# Reshaping a nanobody against the transposase YdaD

A phenylalanine stands out on one helical face of YdaD, a transposase from Actinomycetes. Leucines, valines and an alanine keep it company, with arginines and acidic residues nearby. That mixed surface was the site for a 118-residue nanobody.

The target, possibly a single domain of the protein: MDLSFFQSQTAQKLRAEGRAEGREEGREEGRAQARREDVLLLLDHRGVEVSEEERERVAGCRDLGTLDVWFARAVTAASAAEVLAGEVG

The starting nanobody: QVQLVESGGGLVQAGGSLRLSCAASRSDFLILYMGWYRQAPGKQRELVADINIFGHTDYADSVKGRFTIARDNAKNTAYLQMNSLKPEDTAVYYCNAFVVSEGPAFLWGQGTQVTVSS

This is the structural model for those sequences.
Amino acid sequence: MDLSFFQSQTAQKLRAEGRAEGREEGREEGRAQARREDVLLLLDHRGVEVSEEERERVAGCRDLGTLDVWFARAVTAASAAEVLAGEVG
Amino acid sequence: QVQLVESGGGLVQAGGSLRLSCAASRSDFLILYMGWYRQAPGKQRELVADINIFGHTDYADSVKGRFTIARDNAKNTAYLQMNSLKPEDTAVYYCNAFVVSEGPAFLWGQGTQVTVSS
């Protein structure tokens, strides 16, 4: 399923509306930061180990669509590598 | 498959309050986040508020301090408390959820009319 389609259209509308005010860029980064924290928190609650490299990769991701995919995978994945496998963005 | 059941809309006087509810039709899946968008006649749909599974919230600037989103994970239900309503809040409010069951999915409710009269 291509969940990024809905997120991208919504994010584009919000970004376009917020571009005139500047505060919307900060709000979008705040949402990305919350998603990064969500992924790591879920893996921690499930007892899935996350290497320093994997943690840095999550911390560096700025794409909400990618973070949503990782968050969904973190529900059932057996490893952090499985969460991050093969998909960017 | 999971469906969202919305309730709580209606007609209210300016300064009044309404509480919207959005309940998932099943309890054997995980809601990663849920919230509301709204669309007034002739305007673009906009995010109103959302809340994730850990309780983290995000609000549109136009509703901060007046609206509060909460969720009850045991009931797979979100609530939007709308206080100090203004005519500008008149819109159709659509519940939205990002869920995981057999796979990830975005779900949308049918929409609930909120009308605020002056």
């Amino acid at each position: 399923m291509d969940l990024s389609f809905f997120q991208s259209q919504t994010a584009q509308k919000l970004r376009a509306e917020g571009r005139a005010e500047g505060r919307e860029e900060g709000r979008e980064e705040g949402r990305a930061q919350a998603r990064r924290e969500d992924v790591l928190l879920l893996l921690d609650h499930r007892g899935v180990e996350v290497s320093e490299e994997e943690r840095e990769r999550v911390a560096g991701c700025r794409d909400l669509g990618t973070l949503d995919v990782w968050f969904a995978r973190a529900v059932t994945a057996a490893s952090a590598a499985e969460v991050l496998a093969g998909e960017v963005g | 498959q999971v469906q969202l059941v919305e309730s709580g809309g209606g007609l209210v006087q300016a300064g009044g309050s309404l509480r919207l509810s959005c309940a998932a039709s099943r309890s054997d899946f995980l809601i990663l986040y849920m919230g509301w968008y709204r669309q007034a006649p002739g305007k673009q749909r906009e995010l109103v508020a959302d809340i994730n599974i850990f309780g983290h919230t995000d609000y549109a600037d136009s509703v901060k301090g007046r609206f509060t989103i909460a969720r009850d994970n045991a009931k797979n239900t979100a609530y939007l408390q709308m206080n100090s309503l203004k005519p500008e809040d008149t819109a159709v409010y659509y519940c939205n959820a990002f869920v995981v069951s057999e796979g990830p999915a975005f779900l949308w409710g049918q929409g609930t009319q909120v009308t605020v009269s002056s």

Numbering runs sequentially along each chain, without an antibody scheme. Every structure and outcome here was computed, and nothing was measured in a lab.

In the starting model, the nanobody's L32 and F54 lay against that phenylalanine, the target's F71. Its Y33 and N52 hydrogen bonded to the target's D68 and D38, respectively, while CDR3 covered the target's A72. A script chose the replacements, all in the nanobody, and each design was built on and compared with the incumbent, the best so far.

## F to M at position 54

Methionine at this CDR2 position was predicted to bind worse. The original F54 had rested on the target's D38, L41, L42 and F71. A flexible chain may fill that mostly greasy patch less well than a ring, but the model could not place this design reliably.

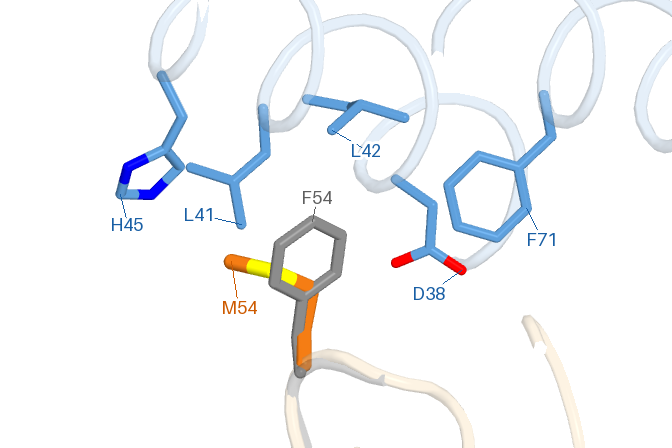
F to M at position 54 near target D38, L41, L42 and F71, with the old side chain gray, the new one orange and the target blue. In every panel, a dashed line is a polar contact in that particular model; the discussion ignores those that don't recur across predictions.

## Y to V at position 33

Predicted affinity fell with valine in CDR1. Y33 had leaned on the target's R35 and D68 and hydrogen bonded to the latter. No dependable pose emerged, though valine plainly lacks both tyrosine's reach and its hydroxyl.

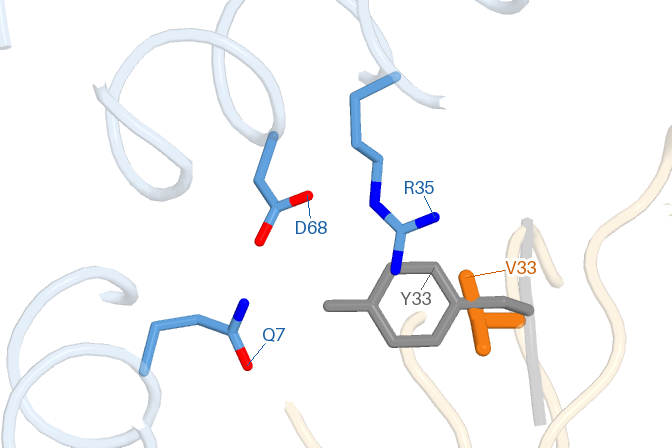
Y to V at position 33, with target Q7, R35 and D68.

## D to P at position 50

Proline was predicted to be severely damaging. D50, at the start of CDR2, had formed a salt bridge with the target's R31. Proline removes the charge and can distort a β-strand, and with the binding mode unresolved, either could have been responsible.

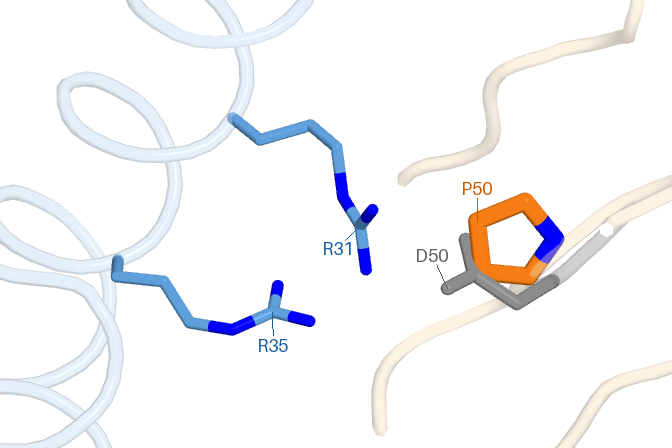
D to P at position 50, with target R31 and R35.

## Y to S at position 59, P to T at 104, F to E at 106

Together these were predicted to weaken binding. Y59 in CDR2 had only grazed the target's R27. In CDR3, P104 had sat on the target's A72 and F106 had brushed its D68. Glutamate might repel that aspartate, but the pose was uncertain and no replacement could be singled out.

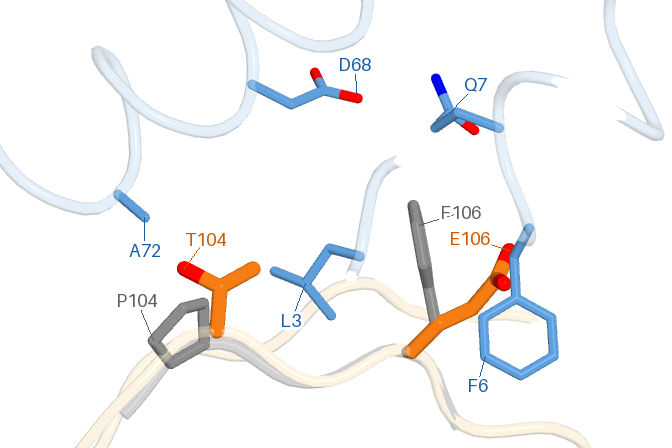
P to T at position 104 and F to E at 106, with target residues including D68 and A72.

## P to W at position 104

Tryptophan was predicted to bind better, and this design became the incumbent. Where proline had touched the target's A72, the broad indole covered its V69 as well. The nanobody shifted, and its F106 settled against the target's D68. Burying more of this small hydrophobic patch probably helped.

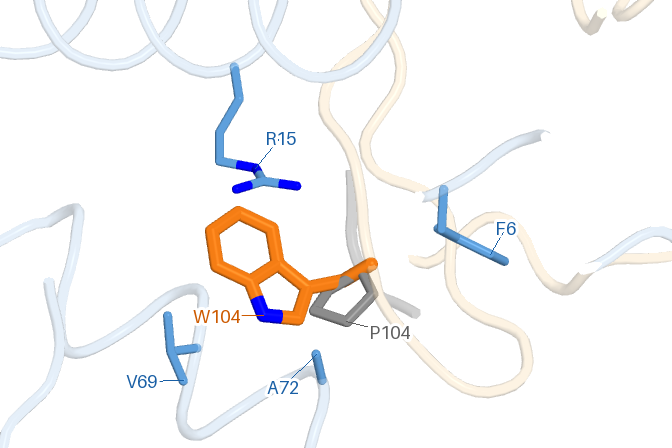
P to W at position 104, with target residues including V69 and A72.

## L to K at position 32, D to G at 58, F to I at 106

Predicted affinity dropped sharply. L32 had nestled among the target's F71, A72 and V75, D58 by now only skimmed its R31, and F106 lay on its D68. A charged lysine in that nonpolar spot is a plausible culprit, although the design had no trustworthy pose to confirm it.

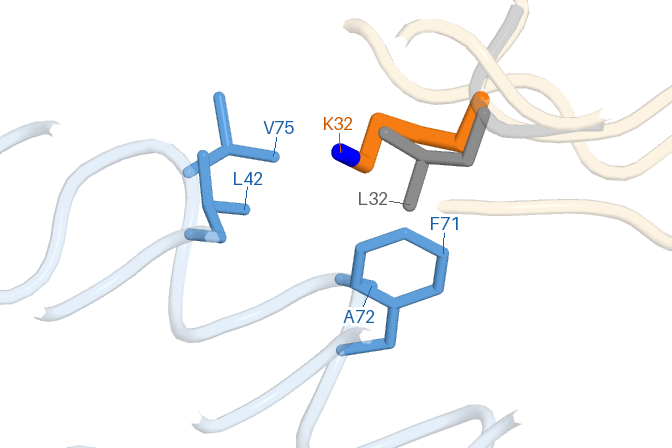
L to K at position 32, with target L42, F71, A72 and V75.

## F to H at position 106

Histidine was predicted to be advantageous and was carried forward. Phenylalanine had merely rested against the target's D68, whereas histidine hydrogen bonded to it. A ring with a donor nitrogen appears to suit a carboxylate better than a purely hydrocarbon one.

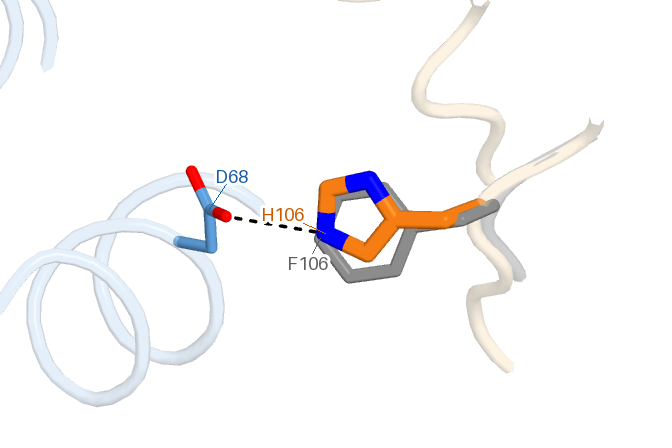
F to H at position 106, with target D68.

## F to M at position 54

On the updated incumbent, methionine was again predicted to bind worse. It kept the target's L41, L42 and F71 but gave up the ring's contacts with target F6 and D38. As the pose shifted, the nanobody's Y37 met the target's R31, and its Y33 abandoned target D68 for D38. That rearrangement may have contributed to the loss.

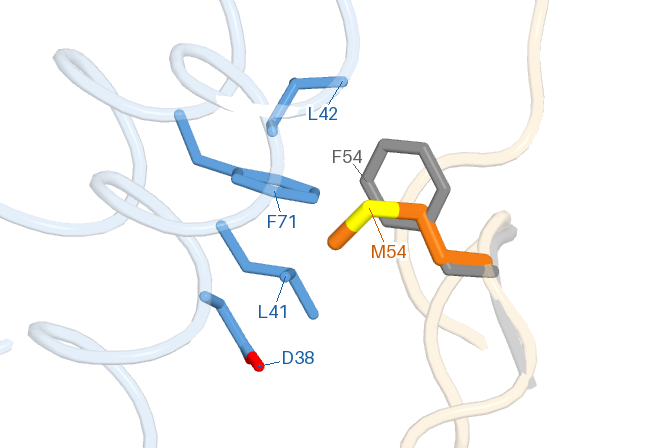
F to M at position 54, with target D38, L41, L42 and F71.

## L to Q at position 30

Glutamine lowered predicted affinity. L30 in CDR1 had packed against the target's L3 and V75, while Q30 made only glancing contact with its M1 and V75. These nonpolar neighbors seem to offer an amide little.

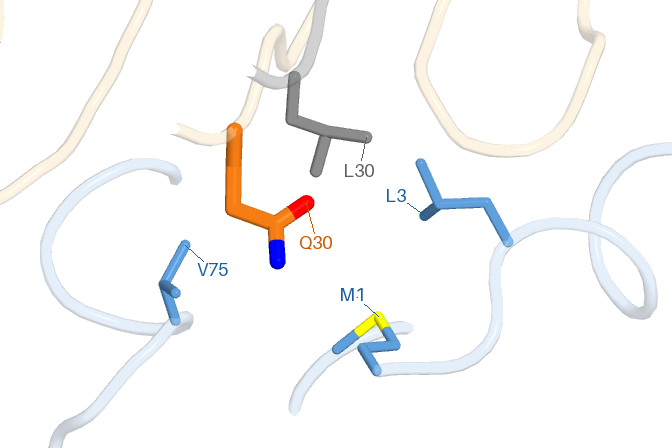
L to Q at position 30, with target M1, L3 and V75.

## L to I at position 30, F to H at 54, F to W at 98

This design was predicted to bind far worse. L30 had touched the target's L3 and V75, F54 the patch around its L41, and F98 its D68 and A72. The replacements altered branching, polarity and bulk at once, and without a credible complex the cause stayed open.

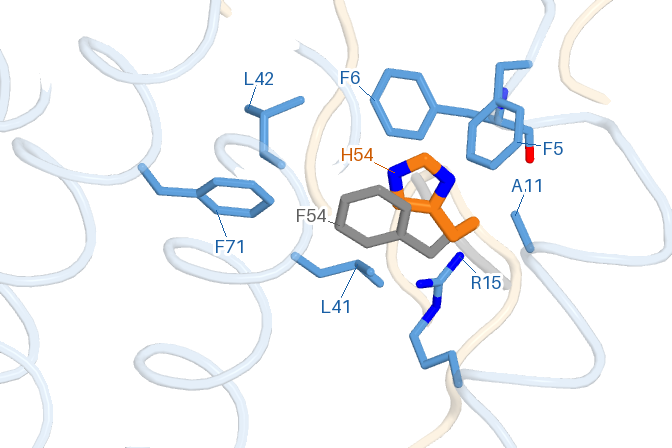
F to H at position 54, with target residues including L41, L42 and F71.

## Y to I at position 33, F to P at 54, T to A at 57

The combination was predicted to be very damaging, and its placement was unreliable. T57 had lacked a lasting contact, so suspicion falls on the others. Isoleucine cannot reproduce Y33's hydrogen bond to the target's D68, and proline would cover less of the target's leucines than F54 did.

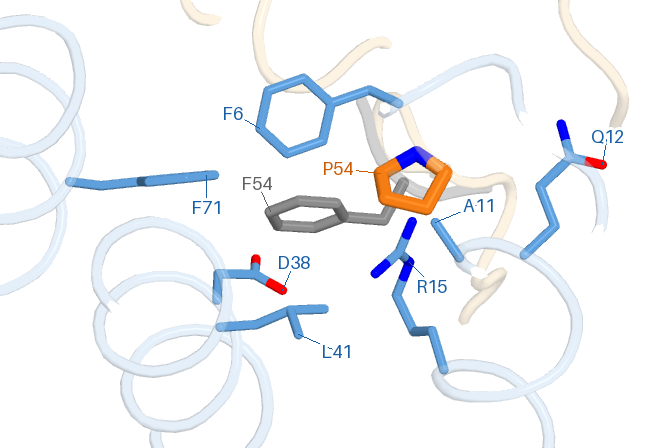
F to P at position 54, with target residues including D38, L41 and F71.

## L to F at position 32, D to S at 50, H to N at 106

Predicted affinity fell steeply. In the incumbent, L32 fitted beside the target's F71, D50 now paired with its R35, and H106 hydrogen bonded to its D68. Crowding, a lost charge or a weaker hydrogen bond could each have mattered, but the model found no convincing arrangement.

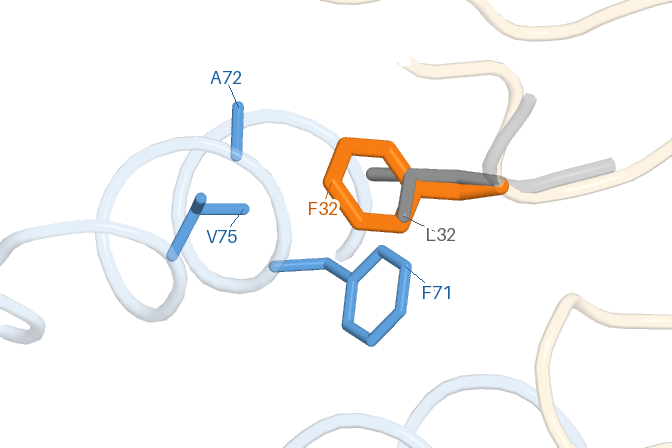
L to F at position 32, with target F71, A72 and V75.

## N to G at position 52

Glycine was predicted to be tolerated, with little change, and the incumbent stayed. The hydrogen bond from N52 to the target's D38 disappeared. Meanwhile the nanobody's H56 reached the target's A34, and its Y33 slipped off target F71. The bond was apparently dispensable, or its loss was offset.

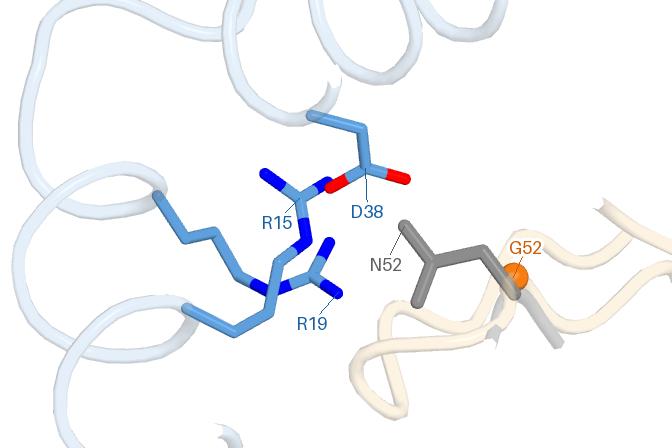
N to G at position 52, with target R15, R19 and D38.

## N to Y at position 52, F to W at 54, W to F at 104

These replacements were predicted to bind much worse, leaving the pose in doubt. N52 and F54 had both met the target's D38, and larger rings may have crowded CDR2 there. Phenylalanine also offers less surface than W104 had laid over the target's V69 and A72.

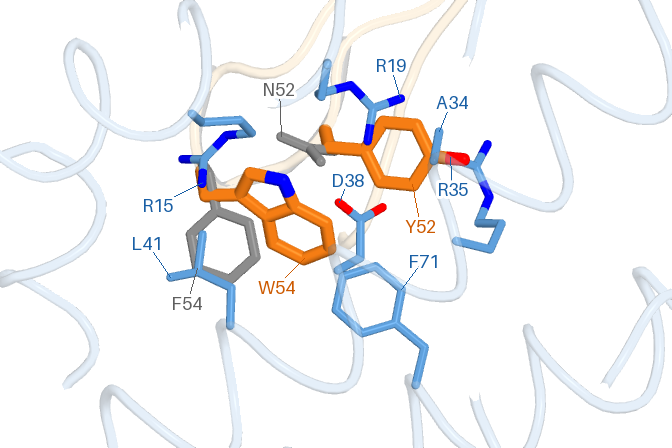
N to Y at position 52 and F to W at 54, with target residues including D38, L41 and F71.

## N to G at position 52, F to L at 54, H to R at 56

Predicted affinity rose, and all three were carried forward. H56 had made no consistent contact. R56 lay along the target's A34, E37 and D38, hydrogen bonded to the A34 backbone and formed a salt bridge with D38, despite the like charge of target R35 nearby. G52 scarcely met that aspartate, so arginine had effectively taken over from asparagine.

In the shifted pose, L54 contacted the target's L41, L42 and H45, and the nanobody's I53 picked up target F71. Glycine alone had changed little, which points to the other replacements or the combination, but their shares could not be separated.

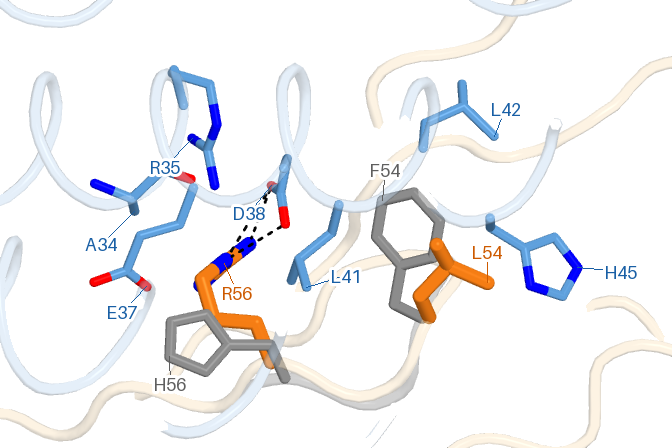
F to L at position 54 and H to R at 56, with target residues including A34, E37, D38, L41 and H45.

## L to F at position 32, R to K at 56, T to Q at 57

A large loss of affinity was predicted. L32 had fitted against the target's F71, A72 and V75, R56 had gripped its A34 and D38, and T57 had just brushed its R15. Lysine keeps the charge but lacks arginine's spread of hydrogen bond donors. Crowding at position 32 is also possible, and no reliable pose was available to decide.

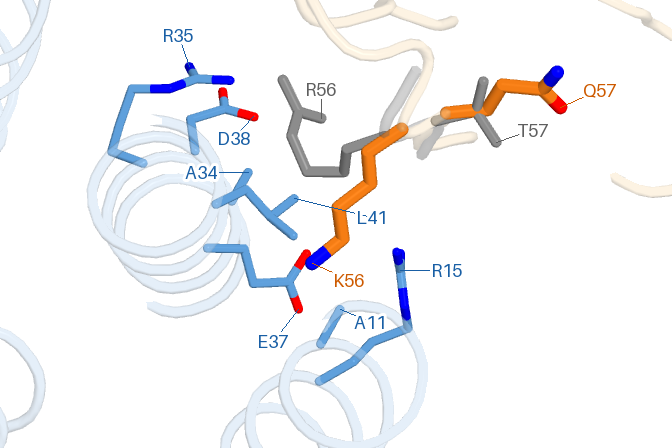
R to K at position 56 and T to Q at 57, with target residues including R15, A34, E37 and D38.

## V to I at position 99

Isoleucine left predicted affinity about level and was not kept. Neither side chain at this CDR3 position held a contact with the target, so the extra carbon presumably had little to act on.

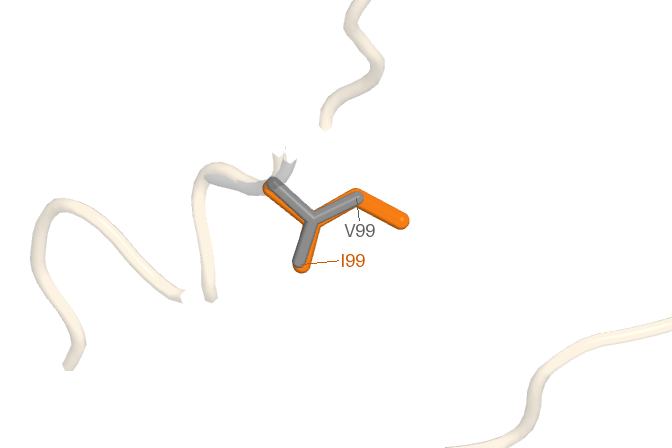
V to I at position 99, with no target residue close enough to draw.

## Y to K at position 33

Lysine was predicted to bind worse. Tyrosine had packed against the target's R35, D68 and F71 while hydrogen bonding to D68. In a different pose, lysine formed a salt bridge with that aspartate but sat near the positive R35. The new ion pair seemingly could not make up for repulsion and lost packing.

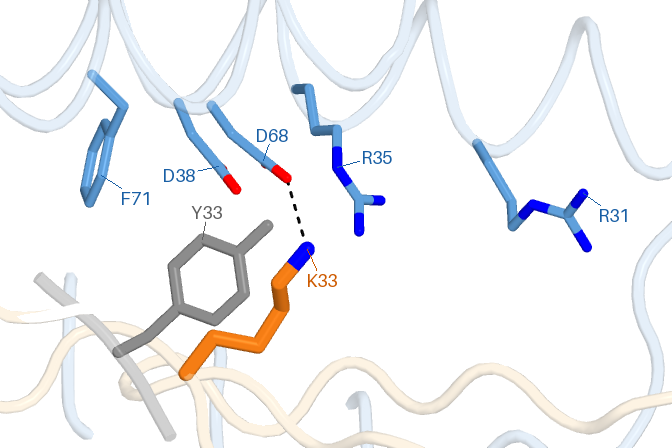
Y to K at position 33, with target residues including R35, D68 and F71.

## The final design

The best design carried N to G at position 52, F to L at 54, H to R at 56, P to W at 104 and F to H at 106. It was predicted to bind far better than the start, with moderate confidence in the modelled interface.

Its sequence: QVQLVESGGGLVQAGGSLRLSCAASRSDFLILYMGWYRQAPGKQRELVADIGILGRTDYADSVKGRFTIARDNAKNTAYLQMNSLKPEDTAVYYCNAFVVSEGWAHLWGQGTQVTVSS

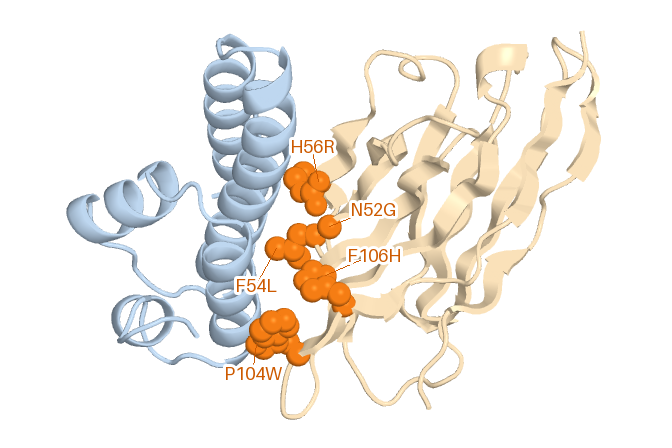
The final complex, with the target pale blue, the nanobody pale orange and the replaced side chains as orange spheres.

## What this target wants

The predictions favor hydrophobic cover from the target's V69 to V75: leucines at nanobody positions 30 and 32, I53, F98, V100 and a broad tryptophan at 104. Against the target's L41 and L42, position 54 suited phenylalanine, or leucine alongside G52 and R56.

At the target's D68, they favor rings that donate hydrogen bonds, the nanobody's Y33 and H106. Its R56 complemented the target's D38, while its D50 and D58 ended up paired with target R35 and R15.

They disfavor glutamine at 30, valine or lysine at 33, proline at 50 and methionine at 54. Lysine or phenylalanine at 32 also looks risky, though both appeared only alongside other replacements.